Engineer: The target is bacterial copper-exporting P-type ATPase A, possibly just one domain: MTTYRINGMGCEGCASTVKERLSKVEGVKEVAVDFAGSKATIEMTKEVPLSALQKALEGTSYSITK

The starting antibody Fv, numbered sequentially along each chain, is: VH: QVQLVQSGAEVKKPGASVKVSCKASGYNFEDGKINWMRQAPGQGLEWMGWIDPGSGQSTYADKFQGRVTFTLDTSISTAYMELSRLRSDDTAVYYCARLGADTEPTASHYWGQGTLVTVSS VL: DVVMTQSPLSLPVTLGQPASISCRSSQSLVDSRGTNFLHWYLQKPGQSPQLLIYLASNRLSGVPDRFSGSGSGTDFTLKISRVEAEDVGVYYCMQAFQEPLTFGQGTKLEIK

Modelled complex:
């Protein structure tokens, strides 16, 4: 499991969107979003590069960093 | 336990600025966004925006863009809201709040006690 | 912006009787998983708002079970099965689905 920082989540519905988009990335098994802490913990079935996670959030005001 | 303690009431003249403080305790300050709301006398609640102490990023509601600034002093776990070019209709109680529910085991919604800002000529 | 409309705005209730407060949003607050991002707050006289119900129907720990929330999408209801003196104050719904976060106008509950 790897924990990432999620920027731009100002509402609980925002966190729901982040979870949904990250969950659709190939190799992602489970996403737990900590809205208050601005973090996401991602369980992967294979190596998923940060760039793939960043691409999943394109077109939103949210960003993901390590 | 989580606590947000705000600075005391302020009386200001139109055109001045006010800076309200919000001191947090009982949690890791960098793990919780601070929201700012206000409530004019006899009126409902209005969201002004938030600041994320972990990143330093802020968002301001469109109505306040250009007049409000959120800042932090992480060494004393304190957030600040500064509202400039005050008008009489800025008279309100200003609240800081930690908003957001963690799922199990807790929902984390804590509000400061409020700070009355009175703007009168 | 999501407009939140509460009714009634004034709610006089006889002690021990039920009360019901409606909140309607101008757009849906439910996500694809069926989660409704709607919260209920009580502001008692002279106090800060305090959370009662989160995500439409979940009581915050310590909130009496006479409070219940229901609804989905655009229509939400807060019910108090038996009003007590300590329930006096202004009730607000707030949507947390999208920015800006917006509140209903408030419902002032009074004992008549």
């Amino acid at each position: 499991m790897t924990t990432y920082r999620i920027n731009g989540m100002g509402c609980e519905g925002c966190a729901s969107t982040v979870k949904e988009r990250l969950s659709k990335v190939e190799g992602v098994k489970e996403v737990a979003v900590d809205f208050a802490g601005s973090k996401a913990t991602i369980e992967m079935t294979k190596e998923v590069p940060l760039s793939a996670l960043q691409k999943a959030l394109e077109g939103t005001s949210y960003s993901i960093t390590k | 336990q989580v606590q947000l303690v705000q600075s005391g009431a302020e009386v200001k003249k139109p055109g001045a600025s006010v800076k309200v403080s919000c001191k947090a305790s009982g949690y890791n300050f960098e793990d919780g966004k601070i929201n700012w709301m206000r409530q004019a006398p006899g009126q409902g609640l209005e969201w002004m925006g938030w600041i994320d102490p972990g990143s330093g990023q802020s968002t301001y509601a469109d109505k306040f863009q250009g007049r409000v600034t959120f800042t932090l002093d992480t060494s004393i776990s304190t957030a600040y809201m500064e509202l400039s070019r005050l008008r009489s209709d800025d008279t309100a109680v200003y609240y800081c709040a930690r908003l957001g529910a963690d799922t199990e085991p807790t929902a984390s919604h804590y509000w400061g006690q409020g700070t009355l800002v009175t703007v009168s000529s | 912006d999501v407009v939140m409309t509460q009714s009634p705005l004034s709610l006089p209730v006889t002690l021990g009787q039920p009360a019901s407060i409606s909140c309607r949003s101008s757009q849906s607050l439910v996500d694809s998983r069926g989660t409704n991002f709607l919260h209920w707050y009580l502001q008692k006289p002279g106090q800060s708002p305090q959370l009662l119900i989160y995500l439409a129907s979940n009581r915050l720990s310590g909130v009496p079970d006479r409070f219940s929330g229901s609804g989905s999408g655009t229509d939400f209801t807060l019910k108090i099965s038996r009003v007590e003196a300590e329930d006096v104050g202004v009730y607000y719904c707030m949507q947390a689905f999208q920015e800006p976060l917006t509140f209903g106008q408030g419902t002032k509950l009074e004992i008549k």

Where do they meet?

Analyst: Every structure and binding outcome here is predicted from a modelled interface, not measured. The target site comprises a loop from Gly8 to Cys11, helical residues Glu12, Gly13, Cys14, Ser16, Lys19, Glu20 and Phe35 to Gly37, and strand residues Arg5, Asn7, Ser38 and Lys39. The heavy chain mainly covers the loop and strands, and the light chain the helix around target Glu12. This Fv is our first template, meaning the best design so far.

Engineer: What does heavy-chain p.Gly100Arg + light-chain p.Arg33Tyr do?

Analyst: It scores level with the template, which stays. Heavy-chain Arg100 adds a salt bridge to target Glu12, and light-chain Tyr33 removes a positive charge beside target Lys19. Both look favorable, so the contacts don't explain the tie.

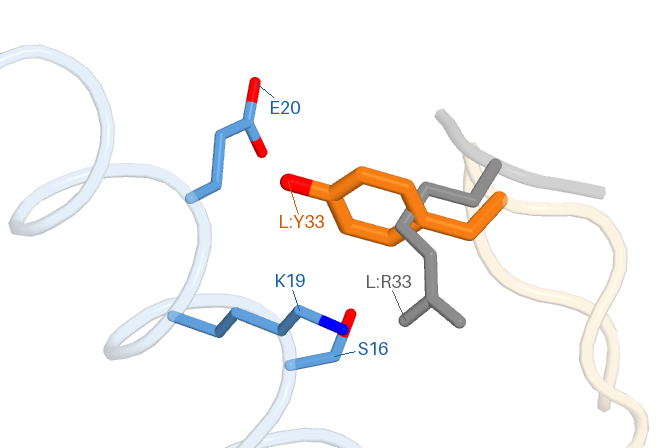
Light-chain p.Arg33Tyr near target Ser16, Lys19 and Glu20, with the old side chain gray, the new orange and target residues blue. Throughout, dashed lines are the polar contacts of just the one model drawn; a bond that most other predictions lack is treated as absent in the text.

Engineer: And heavy-chain p.Arg98Ser + light-chain p.Phe97Trp?

Analyst: The modelled interface improves, making this the template. Light-chain Trp97 rests against target Gly13, which phenylalanine only grazed; glycine's exposed backbone plausibly suits a broad ring. Heavy-chain Ser98 gives up a faint contact with target Ala36. Elsewhere, the heavy chain gains packing on target Asn7, Met9 and Phe35 but loses its salt bridge to Lys39. Neither change can take sole credit.

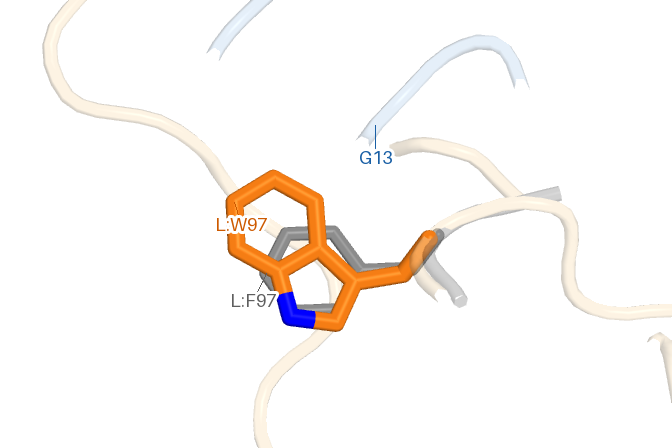
Light-chain p.Phe97Trp beside target Gly13.

Engineer: How about heavy-chain p.Ser58Thr + heavy-chain p.Thr106Pro + light-chain p.Trp97His?

Analyst: That scores below the template. Heavy-chain Pro106 lacks threonine's hydrogen bond to target Glu12, and the smaller light-chain His97 merely brushes target Gly13. Either loss could matter. Heavy-chain position 58 makes no lasting contact in either form.

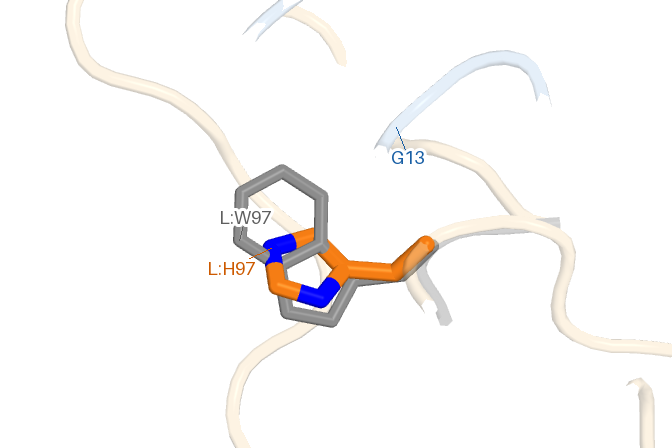
Light-chain p.Trp97His beside target Gly13.

Engineer: What of heavy-chain p.Asp31Ser + heavy-chain p.Gln57Thr + light-chain p.Ser32Gln?

Analyst: The combination is expected to hurt. Shortening heavy-chain Gln57 removes packing against target Asn7, and heavy-chain Trp50 comes off target Gly8. Light-chain Gln32 now leans on target Glu20, apparently without compensating. Heavy-chain position 31 is peripheral in both models.

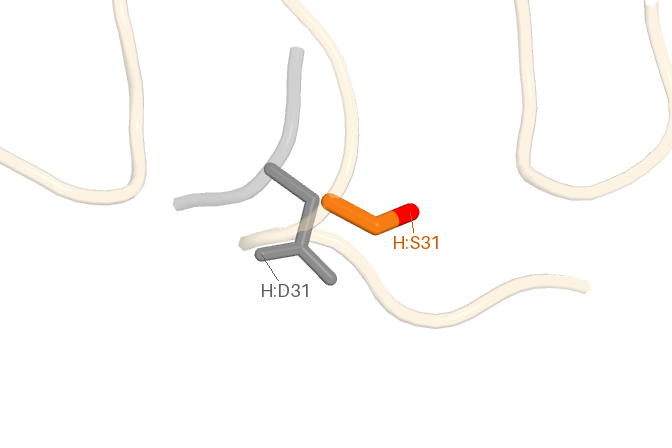
Heavy-chain p.Asp31Ser, with no target residue close enough to draw.

Engineer: What happens with heavy-chain p.Lys33Leu + heavy-chain p.Ser98Arg?

Analyst: It scores far above the template and replaces it. Heavy-chain Leu33 gives up lysine's hydrogen bonds to target Phe35 and Ser38, while the restored heavy-chain Arg98 hydrogen-bonds to the backbone of target Ala36. Heavy-chain Asp31 and Asp52 gain salt bridges to target Lys39 and Arg5 respectively, and heavy-chain Glu30 adds a backbone hydrogen bond to that arginine. Removing lysine may let these acidic residues settle against the basic strands, though the two changes aren't separated.

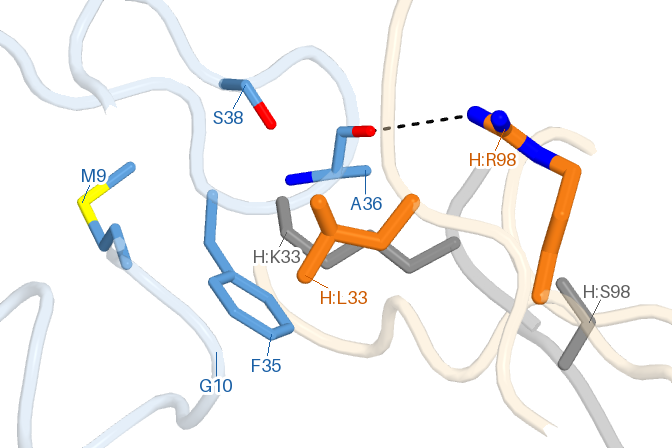
Heavy-chain p.Lys33Leu + heavy-chain p.Ser98Arg with target Met9, Gly10, Phe35, Ala36 and Ser38.

Engineer: And heavy-chain p.Leu99Pro + heavy-chain p.Thr106Pro?

Analyst: The modelled interface deteriorates. Both positions gain packing, heavy-chain Pro99 against target Phe35 and Ala36, and heavy-chain Pro106 against target Glu12. However, hydrogen bonds to target Arg5, Glu12 and Ala36 disappear. Proline restricts the backbone and may reshape this binder loop unfavorably.

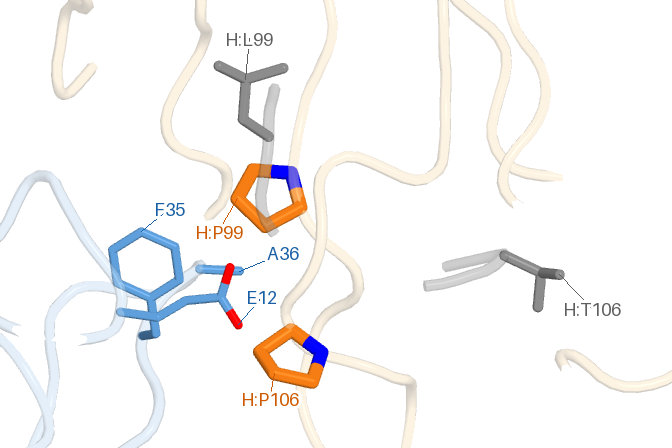
Heavy-chain p.Leu99Pro + heavy-chain p.Thr106Pro with target Glu12, Phe35 and Ala36.

Engineer: How does heavy-chain p.Gly32Tyr + heavy-chain p.Leu33Tyr fare?

Analyst: Far below the template. The original residues both skim target Ala36 and Ser38, and two aromatic rings may not fit there. No reliable pose emerges to check that idea.

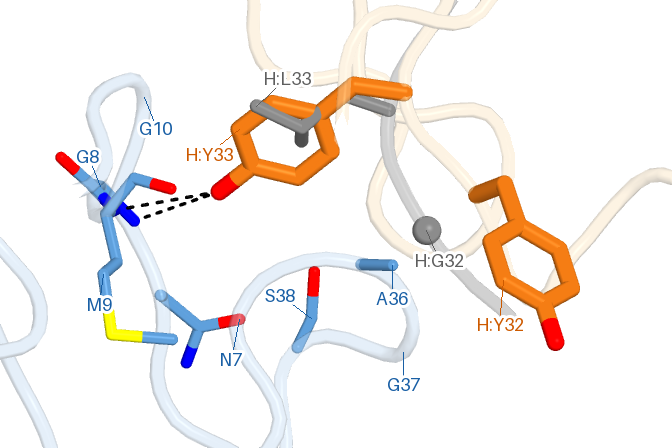
Heavy-chain p.Gly32Tyr + heavy-chain p.Leu33Tyr with target Asn7 to Gly10 and Ala36 to Ser38.

Engineer: What about heavy-chain p.Leu99Pro + heavy-chain p.Thr103Glu?

Analyst: This is expected to hurt greatly. Heavy-chain Leu99 only grazes target Phe35, and heavy-chain Thr103 has no stable contact. The variant cannot be placed confidently, so altered loop shape is only a guess.

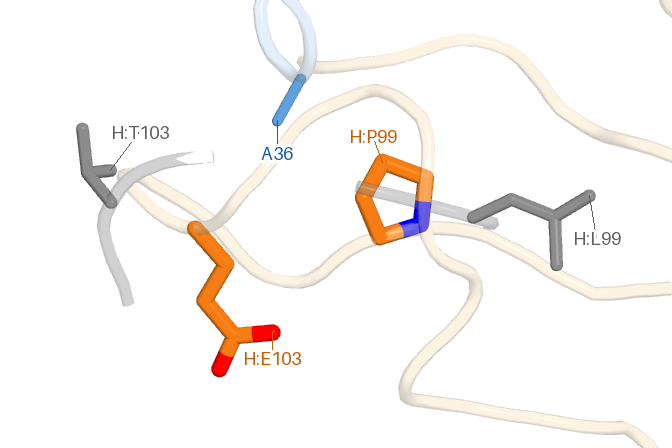
Heavy-chain p.Leu99Pro + heavy-chain p.Thr103Glu laid onto the template's pose, near target Ala36.

Engineer: And the trial of heavy-chain p.Ser55Asn + heavy-chain p.Leu99Pro?

Analyst: It scores far below the template, with an uncertain pose. Heavy-chain Ser55 lightly touched target Asn7, but the new contacts can't be read. Heavy-chain Pro99 is a recurring suspect, though never tested alone.

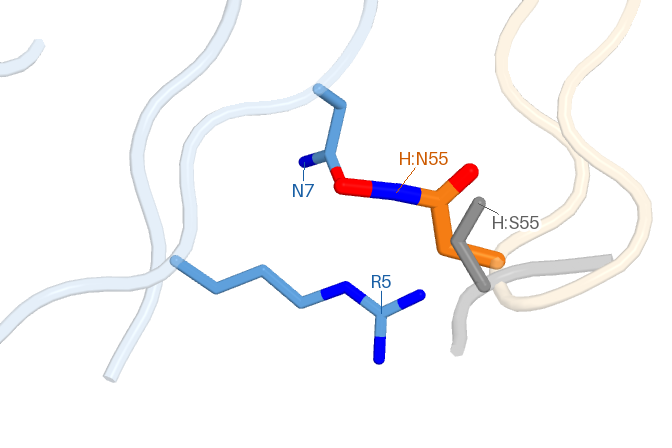
Heavy-chain p.Ser55Asn near target Arg5 and Asn7.

Engineer: What comes of heavy-chain p.Leu99Val + light-chain p.Asp31Pro?

Analyst: The modelled interface deteriorates sharply, leaving no dependable pose. Proline cannot reproduce the side-chain hydrogen bonding of light-chain Asp31, the partner of target Ser16. Valine, branching close to the backbone, might also disturb the heavy-chain loop.

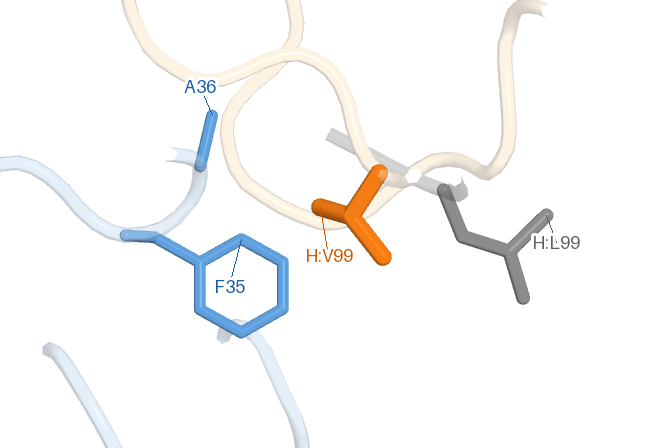
Heavy-chain p.Leu99Val laid onto the template's pose, near target Phe35 and Ala36.

Engineer: How about heavy-chain p.Trp50Leu + light-chain p.Leu101Thr?

Analyst: That pair scores far below the template. Heavy-chain Trp50 spans target Gly8 and Gly10, whereas leucine covers only Gly10, suggesting that this loop favors a wide, flat partner. Light-chain position 101 stays marginal, and hydrogen bonds to target Arg5 and Ala36 are lost elsewhere.

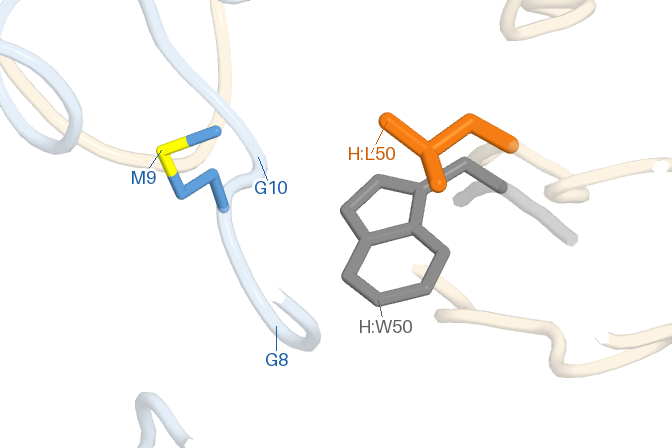
Heavy-chain p.Trp50Leu with target Gly8, Met9 and Gly10.

Engineer: What does heavy-chain p.Asp52Tyr + heavy-chain p.Asp102Phe + light-chain p.Leu101His give?

Analyst: It is expected to hurt badly. Heavy-chain Tyr52 trades a salt bridge with target Arg5 for a hydrogen bond and packing. Heavy-chain Phe102 removes a like charge near target Asp34, but also a hydrogen bond to the backbone of target Phe35. Light-chain His101 engages target Gly10 and Cys11 more closely than leucine did. The added contacts may be poor substitutes for the charge pair.

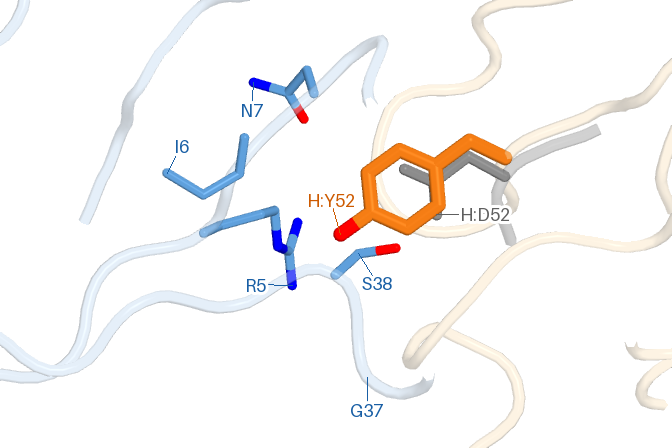
Heavy-chain p.Asp52Tyr with target Arg5, Ile6, Asn7, Gly37 and Ser38.

Engineer: And heavy-chain p.Leu99Pro + light-chain p.Trp97Phe?

Analyst: The modelled interface deteriorates severely, and the pose shifts. Light-chain Phe97 makes a backbone hydrogen bond with target Cys14 in place of packing against Gly13. Heavy-chain Pro99 loses leucine's slight touch on target Phe35, and hydrogen bonds to target Arg5, Glu12 and Ala36 vanish again.

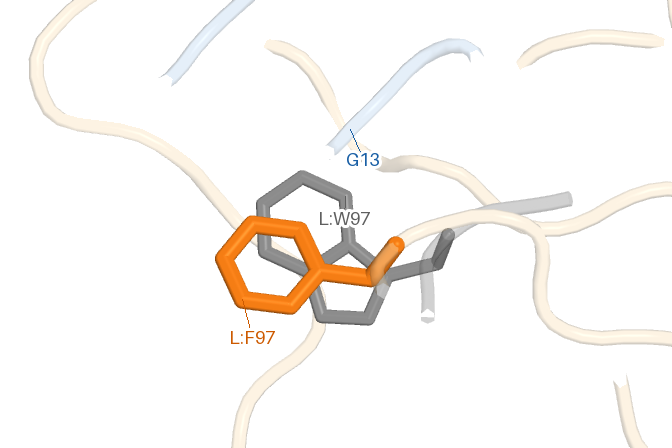
Light-chain p.Trp97Phe beside target Gly13.

Engineer: What about heavy-chain p.Ser55Asn + heavy-chain p.Thr106Pro + heavy-chain p.His109Ser?

Analyst: This set is expected to help, and all three changes enter the template. Heavy-chain Asn55 hydrogen-bonds to target Asn7, which the shorter serine scarcely reached. That is the visible gain, but the other two positions, without steady target contacts before or after, could contribute through loop shape.

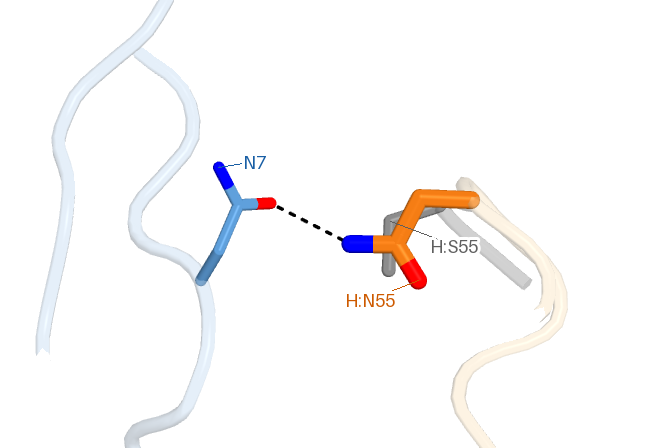
Heavy-chain p.Ser55Asn beside target Asn7.

Engineer: How does heavy-chain p.Leu33Val + light-chain p.Trp97Phe compare?

Analyst: It scores far below the new template. Heavy-chain Val33 loses leucine's faint contacts with target Gly10 and Ala36, and light-chain Phe97 only skims target Gly13. Two smaller side chains may loosen the fit, although these modest differences hardly explain so large a drop.

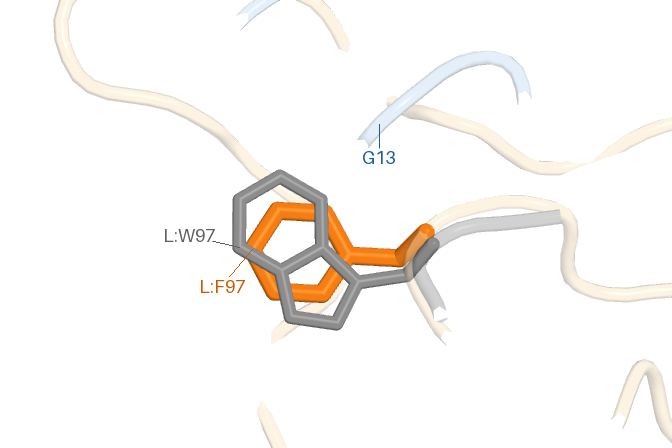
Light-chain p.Trp97Phe near target Gly13.

Engineer: And heavy-chain p.Gly32Leu + light-chain p.Ala96Leu?

Analyst: The modelled interface deteriorates greatly. Light-chain Leu96 reaches target Phe35 but loses alanine's packing on target Glu12 and backbone hydrogen bond with Gly13. Heavy-chain Leu32 presses against target Ala36, while neighboring heavy-chain Asp31 loses its salt bridge to target Lys39. Extra bulk seems to displace close polar contacts.

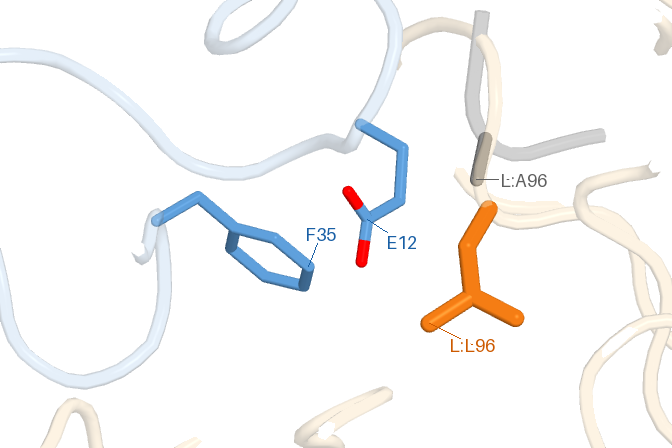
Light-chain p.Ala96Leu with target Glu12 and Phe35.

Engineer: What happens with heavy-chain p.Leu33Lys + light-chain p.Trp97Phe?

Analyst: This trial scores below the template. Heavy-chain Lys33 hydrogen-bonds to target Met9, Phe35 and Ser38, but heavy-chain Arg98 loses its bond to target Ala36. Light-chain Phe97 keeps the packing on target Gly13 here and adds a backbone bond. The drop is smaller than with valine at heavy-chain position 33, so hydrophobicity alone seems not to be what that position needs.

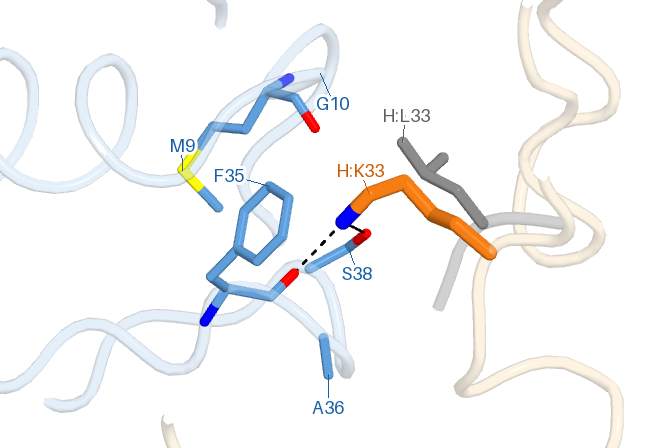
Heavy-chain p.Leu33Lys with target Met9, Gly10, Phe35, Ala36 and Ser38.

Engineer: Which design is best overall?

Analyst: The one carrying heavy-chain p.Lys33Leu + p.Ser55Asn + p.Thr106Pro + p.His109Ser, with light-chain p.Phe97Trp. It scores far above the start and has a confidently predicted interface: VH: QVQLVQSGAEVKKPGASVKVSCKASGYNFEDGLINWMRQAPGQGLEWMGWIDPGNGQSTYADKFQGRVTFTLDTSISTAYMELSRLRSDDTAVYYCARLGADTEPPASSYWGQGTLVTVSS VL: DVVMTQSPLSLPVTLGQPASISCRSSQSLVDSRGTNFLHWYLQKPGQSPQLLIYLASNRLSGVPDRFSGSGSGTDFTLKISRVEAEDVGVYYCMQAWQEPLTFGQGTKLEIK

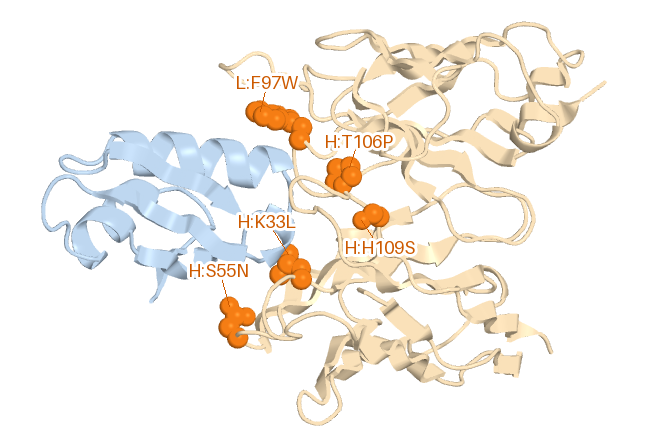
The whole final complex, with the target pale blue, the binder pale orange and side chains differing from the start as orange spheres.

Engineer: So what does this target want from a binder?

Analyst: The predictions favor acidic side chains facing its basic strands: heavy-chain Asp31 with target Arg5 and Lys39, and heavy-chain Asp52 with target Arg5. They favor broad rings over its glycines, with heavy-chain Trp50 on target Gly8 and Gly10, and light-chain Trp97 and Phe37 on target Gly13.

Hydrogen bonds complete the modelled fit. Heavy-chain Asn55 and Arg98 meet target Asn7 and Ala36, while light-chain His39, Asp31 and Ser32 meet target Glu12, Ser16 and Glu20, respectively. Small light-chain Ala96 pairs its backbone with target Glu12 and Gly13.

The predictions also favor leucine at heavy-chain positions 33 and 99, despite little direct contact. They disfavor shrinking the tryptophans, replacing heavy-chain Asp52 with tyrosine, proline at heavy-chain 99, and bulk at heavy-chain 32 or light-chain 96. Because the changes come in groups, each single-position preference remains an inference.